# A minibinder for an LprI-like domain

The target is a lysozyme inhibitor LprI-like N-terminal domain-containing protein from Gilvimarinus, or possibly one domain of it.

Target sequence: MTLPALAMHPSWDVNGDGVNDCENNGSCDHTIDYTKPRPVSDPPSPSFSCAGERLSSAEQAICETPDLARLDLALHDSFQTLLRRLDDDAFTSHLRAVQRGWIKGRDECWKSPPINECVASEYAERLDALQQTAVQIEQARHVTAVCEQVPDLALTLRFYSSQPAVATVLWRENASLMYRESTSPPLYRGADTELRAQGDEFIISGVEADTPLHCWPIEALEK

Starting binder, 64 residues: PPVYKDEAGFKDFMKRLRKVEEELIEEAAEKGDSSEEIEEIREQFAELMEKREKHYEERRKEEQ

Predicted structure:
């Protein structure tokens, strides 16, 4: 049980003798309540809890280093801002998975001493990558696919120039993520879905029953 | 394999396409898209429908 003591804050005990240091020399400001914690600039906490016994060495370095904790907060805020602007649940899930993978890579910084420099570099690179991701989201190609076999069904396609390149398809209440496997001709594959370009058509599988759909794009012009 | 086998089926297919066009234009208007953006949707559907009509007519001639 480590409850903050409210009786006397250590900052008021400059010489560490357990006594308010201003009482013996007559310099106390008697309008100040020395029994309350002074408003000091606390070191920032990162976006994760530092109160665990299971912290990686990278996480411990972040908890102990205010500049790294500030980088972590900045990166966390950037990532959350990115997700709030994104209107694509399949791509959101993809970005969350990429972020979890990045965290695992950051936690390998013990292999690259000094650890604080490795962690700082990982955060700088990730912040740059998130800025690139924001551009990729803004510049994503948005296509409505209208399909011959189901002319009453419009599919929403979004193409992201991420690494790897990704497409998402939304239909009815379903969504699927696909990775680009080829550029000539364009081919995207997910777990149960496939999209390939064929001339000015898209052939889309795994969306509506077992039959591939022959679809035509209707492009969105502006955001 | 063709999804429509006769002219009545083709006309129904085209009617369904026009319905989707109307729905997309309504959505674009609700989002505040400009009249230029909405006209581009109409132009893309017009091009699509023209290509489908040509394709259907070519198929009909070959089946004579």
């Amino acid at each position: 049980m480590t409850l903050p003591a409210l009786a006397m804050h250590p900052s008021w005990d400059v010489n560490g003798d357990g006594v308010n240091d201003c009482e013996n020399n007559g310099s106390c400001d008697h309008t100040i309540d020395y029994t309350k914690p002074r408003p000091v600039s606390d070191p920032p906490s990162p976006s994760f809890s530092c109160a665990g016994e299971r912290l990686s060495s990278a996480e411990q370095a972040i908890c102990e280093t205010p500049d790294l904790a500030r980088l972590d907060l900045a990166l966390h805020d950037s990532f959350q801002t990115l997700l709030r602007r994104l209107d694509d649940d399949a791509f959101t899930s993809h970005l969350r998975a990429v972020q979890r993978g990045w965290i695992k890579g950051r936690d390998e910084c013990w292999k690259s001493p000094p650890i604080n420099e490795c962690v700082a570099s990982e955060y700088a690179e990730r912040l740059d990558a998130l800025q690139q991701t924001a551009v990729q989201i803004e510049q994503a190609r948005h296509v409505t696919a209208v399909c011959e076999q189901v002319p009453d069904l419009a599919l929403t396609l979004r193409f992201y120039s991420s690494q790897p390149a990704v497409a998402t398809v939304l239909w009815r209440e379903n969504a699927s993520l696909m990775y680009r496997e080829s550029t000539s001709p364009p081919l995207y594959r997910g777990a149960d879905t496939e999209l390939r370009a064929q001339g000015d058509e898209f052939i889309i599988s795994g969306v509506e029953a077992d039959t591939p759909l022959h679809c035509w794009p209707i492009e969105a012009l502006e955001k | 394999p063709p999804v429509y086998k006769d002219e009545a089926g083709f006309k129904d297919f085209m009617k369904r396409l026009r319905k989707v066009e109307e729905e997309l234009i309504e959505e674009a208007a609700e989002k505040g898209d400009s009249s230029e953006e909405i006209e581009e949707i109409r132009e893309q559907f017009a091009e699509l429908m023209e290509k489908r009509e040509k394709h259907y007519e070519e198929r009909r001639k070959e089946e004579q």

The binder lays two helices across the target's strand residues Thr144, Val146 and Trp216, its loop from Glu148 to Asp152, and its C-terminal stretch around Ile218. All structures and binding outcomes here are computational predictions, not measured in any experiment. Each step makes one or more swaps in the parent sequence, the best design so far, and is judged against it.

## Helix 2 and the N-terminal loop

Q: Step 1 is R52Q. The binder's Arg52, on helix 2, rests against the target's Trp216. How does glutamine fare?

A: It scores far below the parent sequence, and the model cannot place the binder reliably. Arginine's long chain and flat, charged tip may suit the tryptophan ring better than a shorter amide does. Arg52 stays.

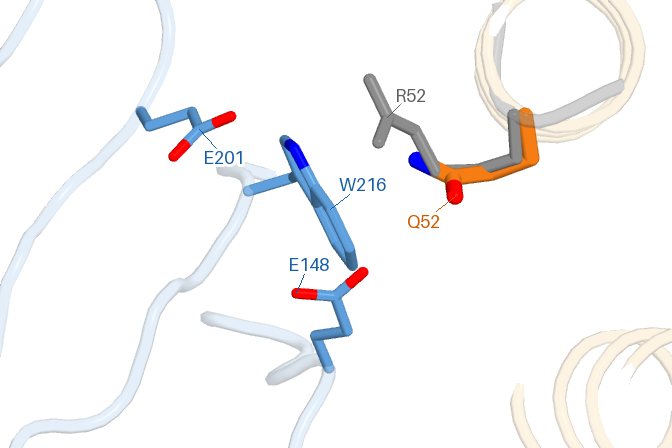
R52Q laid onto the parent's pose near Glu148, Glu201 and Trp216, with the old side chain gray, the new one orange and target residues blue. In every panel, a dashed line is a polar contact in that particular model; the discussion ignores those that don't recur across predictions.

Q: In step 2, P2L changes a loop proline that has no steady contact with the target. What happens?

A: Predicted affinity rises, and P2L is kept. Leu2 makes no lasting contact either, but the binder's Tyr4 now hydrogen-bonds to the target's Glu148, while its Leu24 reaches Leu221 and its Ile41 reaches Ala220. Binder residues Phe13 and Glu40 lose touch with Trp216 and Leu221, respectively. The benefit seems indirect, perhaps a shift in how the binder sits.

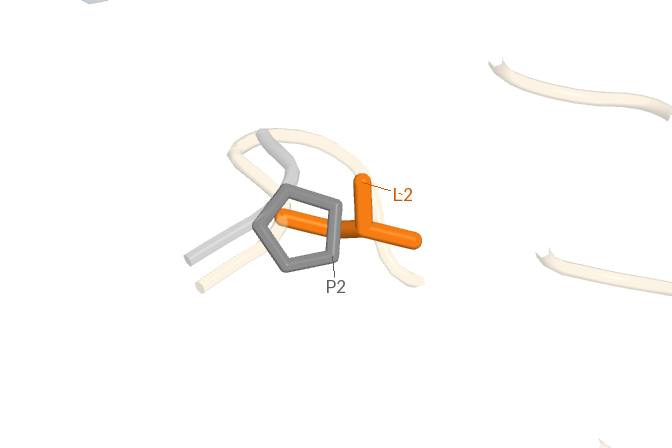
P2L, with no target residue close enough to be drawn.

Q: The binder's Gln44 lies against the target's Ile218 and Glu219 and hydrogen-bonds to the backbone of Pro217, Glu219 and Ala220. What does step 3, Q44E, do?

A: It comes out ahead in the prediction and is carried forward. Glu44 retains those contacts except the Pro217 bond, and brings its negative charge close to that of Glu219. The contacts do not explain the gain.

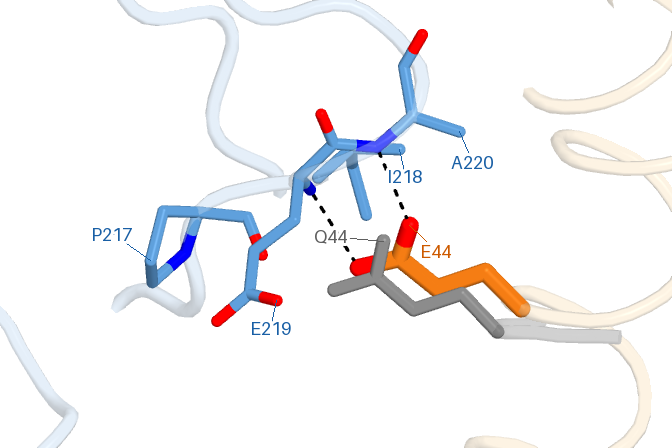
Q44E beside the target's Pro217, Ile218, Glu219 and Ala220.

## Helix 1 and the target's Pro151 loop

Q: Step 4, L17H, replaces a helix 1 leucine that touches the target's Val146 and Pro151. How does histidine compare?

A: Predicted affinity falls sharply. His17 keeps both neighbours and adds a hydrogen bond to the Pro151 backbone, but that probably cannot repay the cost of putting a polar ring on a nonpolar patch. Leu17 remains.

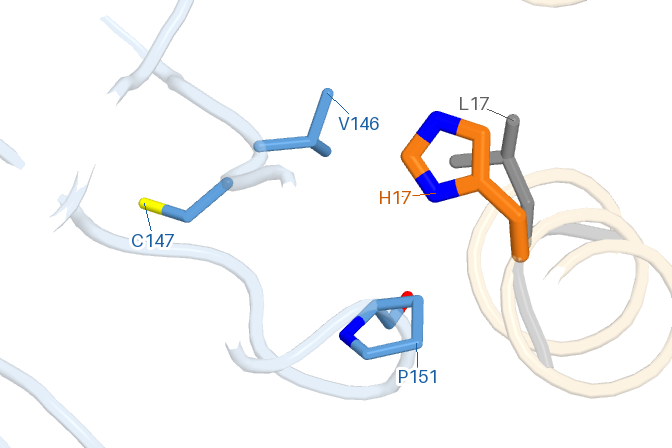
L17H with the target's Val146, Cys147 and Pro151.

Q: The binder's Phe13 sits against the target's Glu148 and Pro151. What follows from F13I in step 5?

A: The variant comes out far behind in the prediction, with no dependable docked arrangement. Isoleucine is also hydrophobic, so the missing feature may be the reach and flat face of the ring, which suits proline well.

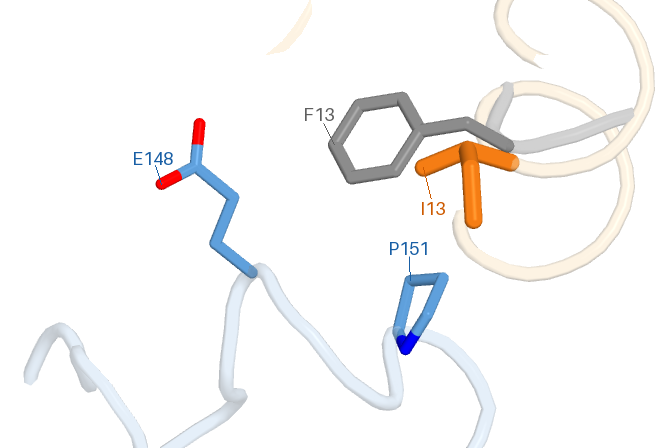
F13I overlaid on the parent's pose, with the target's Glu148 and Pro151.

Q: Step 6, V20I, adds a carbon to a valine touching the target's Asp152 and Ala154. Which way does the prediction move?

A: The design scores below the parent sequence. Ile20 holds those contacts and reaches the target's Val146, which the binder's Phe45 no longer touches. The larger side chain may be crowding out a useful neighbour.

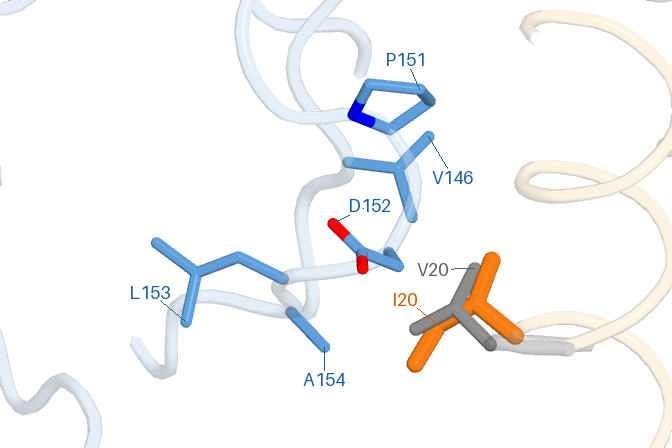
V20I among the target's Val146, Asp152 and Ala154.

Q: Step 7 is F13Y, adding a hydroxyl to the ring that meets the target's Glu148 and Pro151. What is the effect?

A: Predicted affinity falls, so Phe13 stays. Tyr13 preserves the packing and hydrogen-bonds to the Glu148 backbone, but the binder's Val3 loses its contact with Glu148. Accommodating the hydroxyl may cost more than its bond returns.

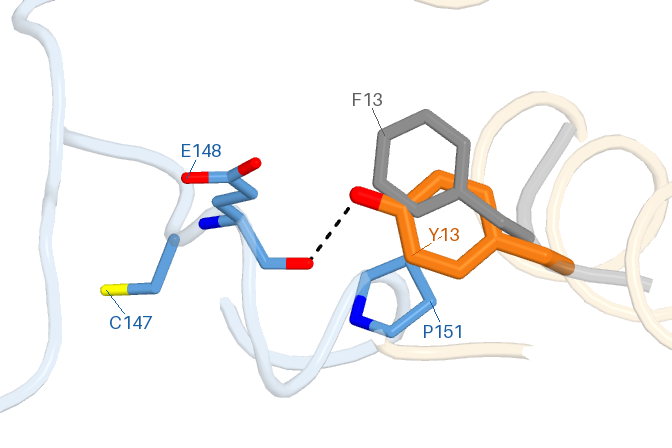
F13Y next to the target's Cys147, Glu148 and Pro151.

Q: In step 8, L17K puts lysine where leucine covers the target's Val146 and Pro151. How does it do?

A: It scores far below the parent sequence, and no trustworthy binding mode emerges. Together with the histidine result, this suggests that position 17 needs a nonpolar side chain, since shielding a charge from water is costly.

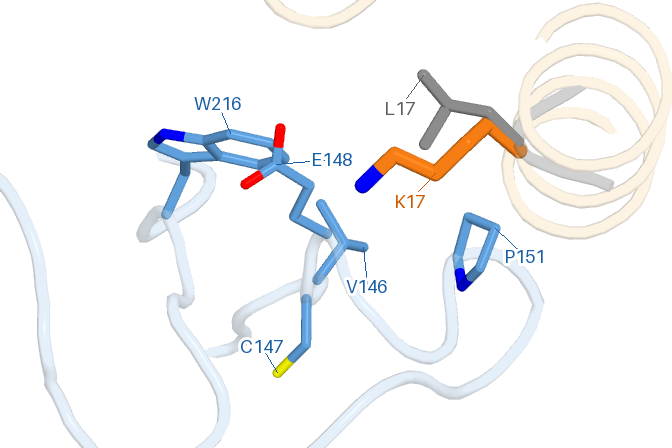
L17K on the parent's pose, near the target's Val146, Pro151 and Trp216.

## Charged positions along both helices

Q: Step 9 combines R16V and F45V. The binder's Arg16 touches the target's Pro151 and forms a salt bridge with Asp152, while its Phe45 leans on Val146 and Ile218. What do two valines give?

A: Predicted affinity falls steeply, and the binder's placement becomes uncertain. Both side chains shrink and a charge disappears, but this step cannot apportion the loss.

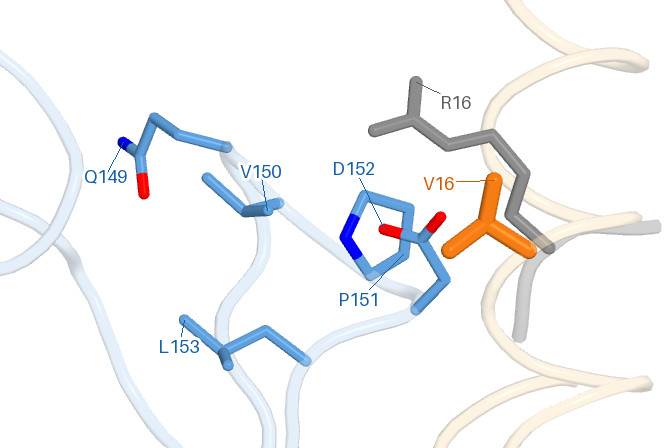
R16V from the double swap, laid onto the parent's pose near the target's Pro151, Asp152 and Leu153.

Q: Step 10 makes R16V alone, replacing the arginine at the target's Pro151 and Asp152. What results?

A: This too comes out far behind in the prediction, again without a reliable complex. R16V is enough to cause a large loss, probably because valine lacks the length and charge to pair with Asp152. The effect of F45V itself remains unknown.

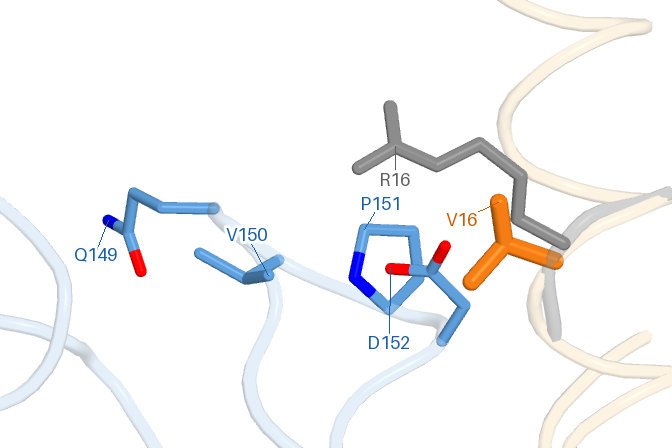
R16V alone on the parent's pose, with the target's Gln149, Val150, Pro151 and Asp152.

Q: Step 11 pairs E40L with R52H. The binder's Glu40 only grazes the target's Ala220, while its Arg52 lies on Trp216 and by now has a salt bridge to Glu148. How does the pair fare?

A: It scores far below the parent sequence, and the model finds no convincing fit. Step 1 makes the loss of Arg52 the likelier cause, though neither swap is tested alone.

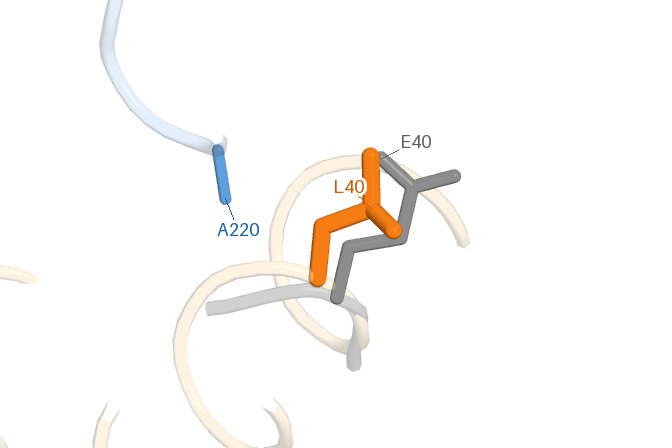
E40L superimposed on the parent's pose beside the target's Ala220.

Q: Step 12, F13H, changes the ring facing the target's Glu148 and Pro151 to an imidazole. What happens?

A: There is a large fall in predicted affinity. His13 touches the same residues, but the binder's Arg16 loses its salt bridge to the target's Asp152. With isoleucine and tyrosine also behind, position 13 appears to prefer a ring without polar groups.

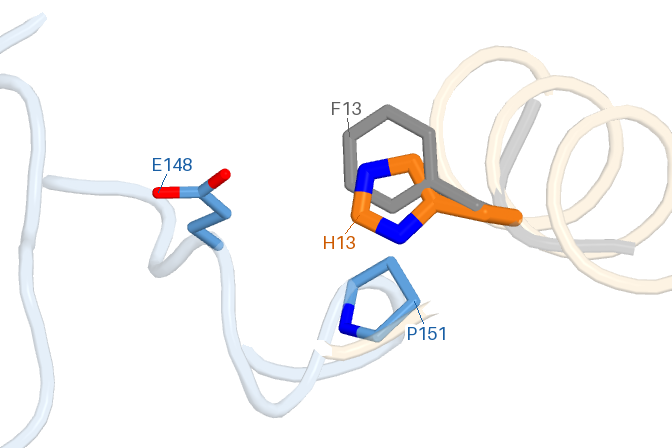
F13H against the target's Glu148 and Pro151.

Q: Step 13 makes R16E and E44S. The binder's Arg16 meets the target's Pro151 and Asp152, and its Glu44 touches Ile218 and Glu219 while bonding to the backbone of Glu219 and Ala220. Where does this variant land?

A: It lands far behind in the prediction. Glu16 still touches Pro151 but sets a like charge near Asp152, and Ser44 retains only the Ala220 backbone bond. The binder's Ile41 also leaves Ala220, and its Glu47 comes near Glu219. Repulsion and lost packing probably both contribute, and neither swap is kept.

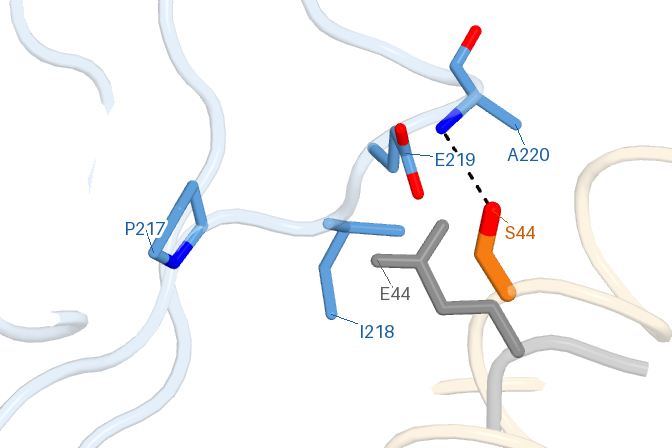
E44S with the target's Pro217, Ile218, Glu219 and Ala220.

## Around the target's Leu221

Q: Step 14 brings D33Y, in the loop between the helices, and R60M, on helix 2. Neither original residue touches the target consistently. What changes?

A: The variant scores above the parent sequence, and both swaps are carried forward. Tyr33 hydrogen-bonds to the backbone of the target's Leu221 and lies against Lys223. That lysine also gains packing from the binder's Glu37 and a salt bridge from its Glu40. Met60 has no steady contact, so D33Y may act by extending the interface, but the two contributions are not separated.

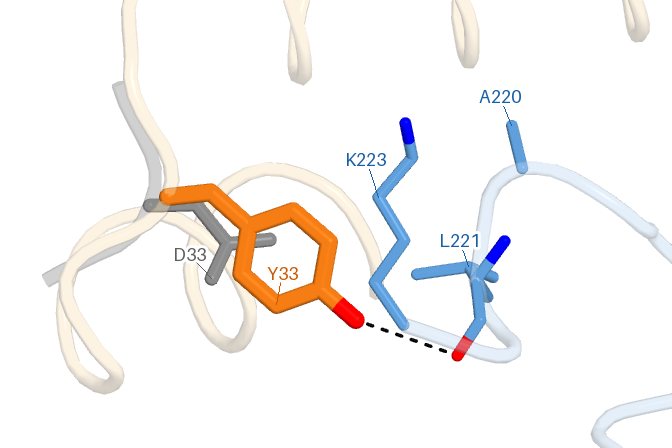
D33Y near the target's Ala220, Leu221 and Lys223.

Q: Step 15 joins R16F to L24E. The binder's Arg16 touches the target's Pro151 and pairs with Asp152, and its Leu24 nestles among Thr144, Ala154 and Leu221. What is the outcome?

A: Predicted affinity falls a long way, and the binder cannot be positioned with confidence. Removing the salt bridge or putting a charge in a largely nonpolar niche could each be responsible.

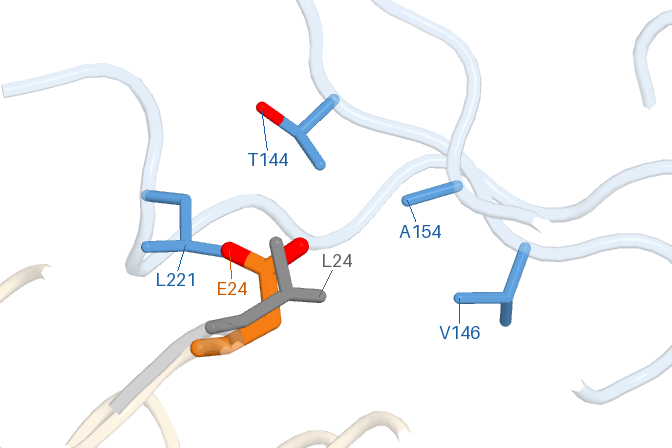
L24E laid onto the parent's pose among the target's Thr144, Val146, Ala154 and Leu221.

Q: The binder's Ile41 contacts the target's Ala220 and Leu221. How does step 16, I41W, compare?

A: It comes out far behind in the prediction, with no well-defined bound position. The indole is probably too bulky for the space that isoleucine fills. Ile41 stays.

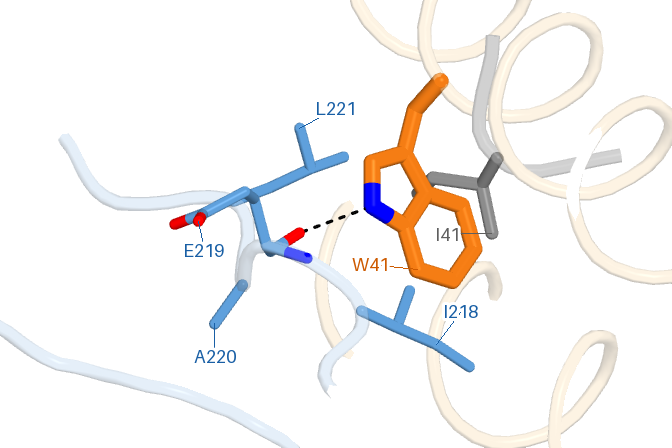
I41W on the parent's pose, with the target's Ile218, Glu219, Ala220 and Leu221.

## The whole interface

The best design is the one from step 14, carrying P2L, Q44E, D33Y and R60M. It scores far above the starting binder, and its interface is predicted with confidence.

Final sequence: PLVYKDEAGFKDFMKRLRKVEEELIEEAAEKGYSSEEIEEIREEFAELMEKREKHYEERMKEEQ

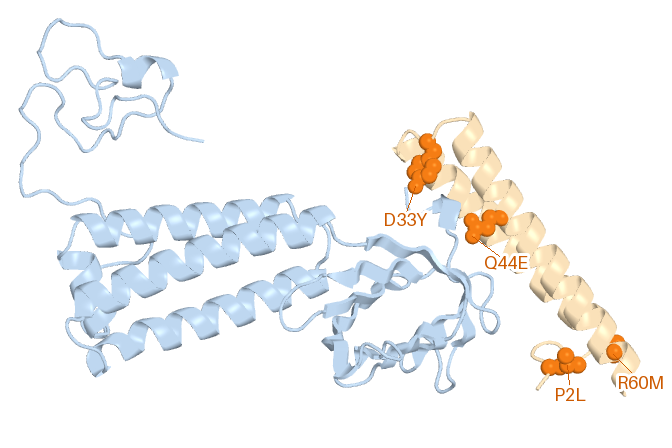
The final complex, with the target pale blue, the binder pale orange and the side chains that differ from the start as orange spheres.

On helix 1, the predictions favor nonpolar side chains of particular shapes: Phe13 and Leu17 around the target's Pro151, a compact Val20 by Ala154, and Leu24 reaching Thr144 and Leu221. They also favor arginine at binder positions 16 and 52, paired with the target's Asp152 and Glu148, with Arg52 also lying on Trp216.

At the target's C-terminal stretch, they favor the binder's Ile41 for packing and Glu44 for backbone hydrogen bonds. Leu2 is preferred to proline despite lacking steady contact, and Tyr33 is supported only together with Met60. The binder's Phe45 and Leu48 cover Val146, Ile218 and Trp216, though neither is tested alone.

The predictions argue against replacing either arginine, putting polar groups at positions 13 or 17, losing the ring at 13, and adding bulk at 20 or 41. On this surface, a new hydrogen bond is not expected to make up for disturbing a good nonpolar fit.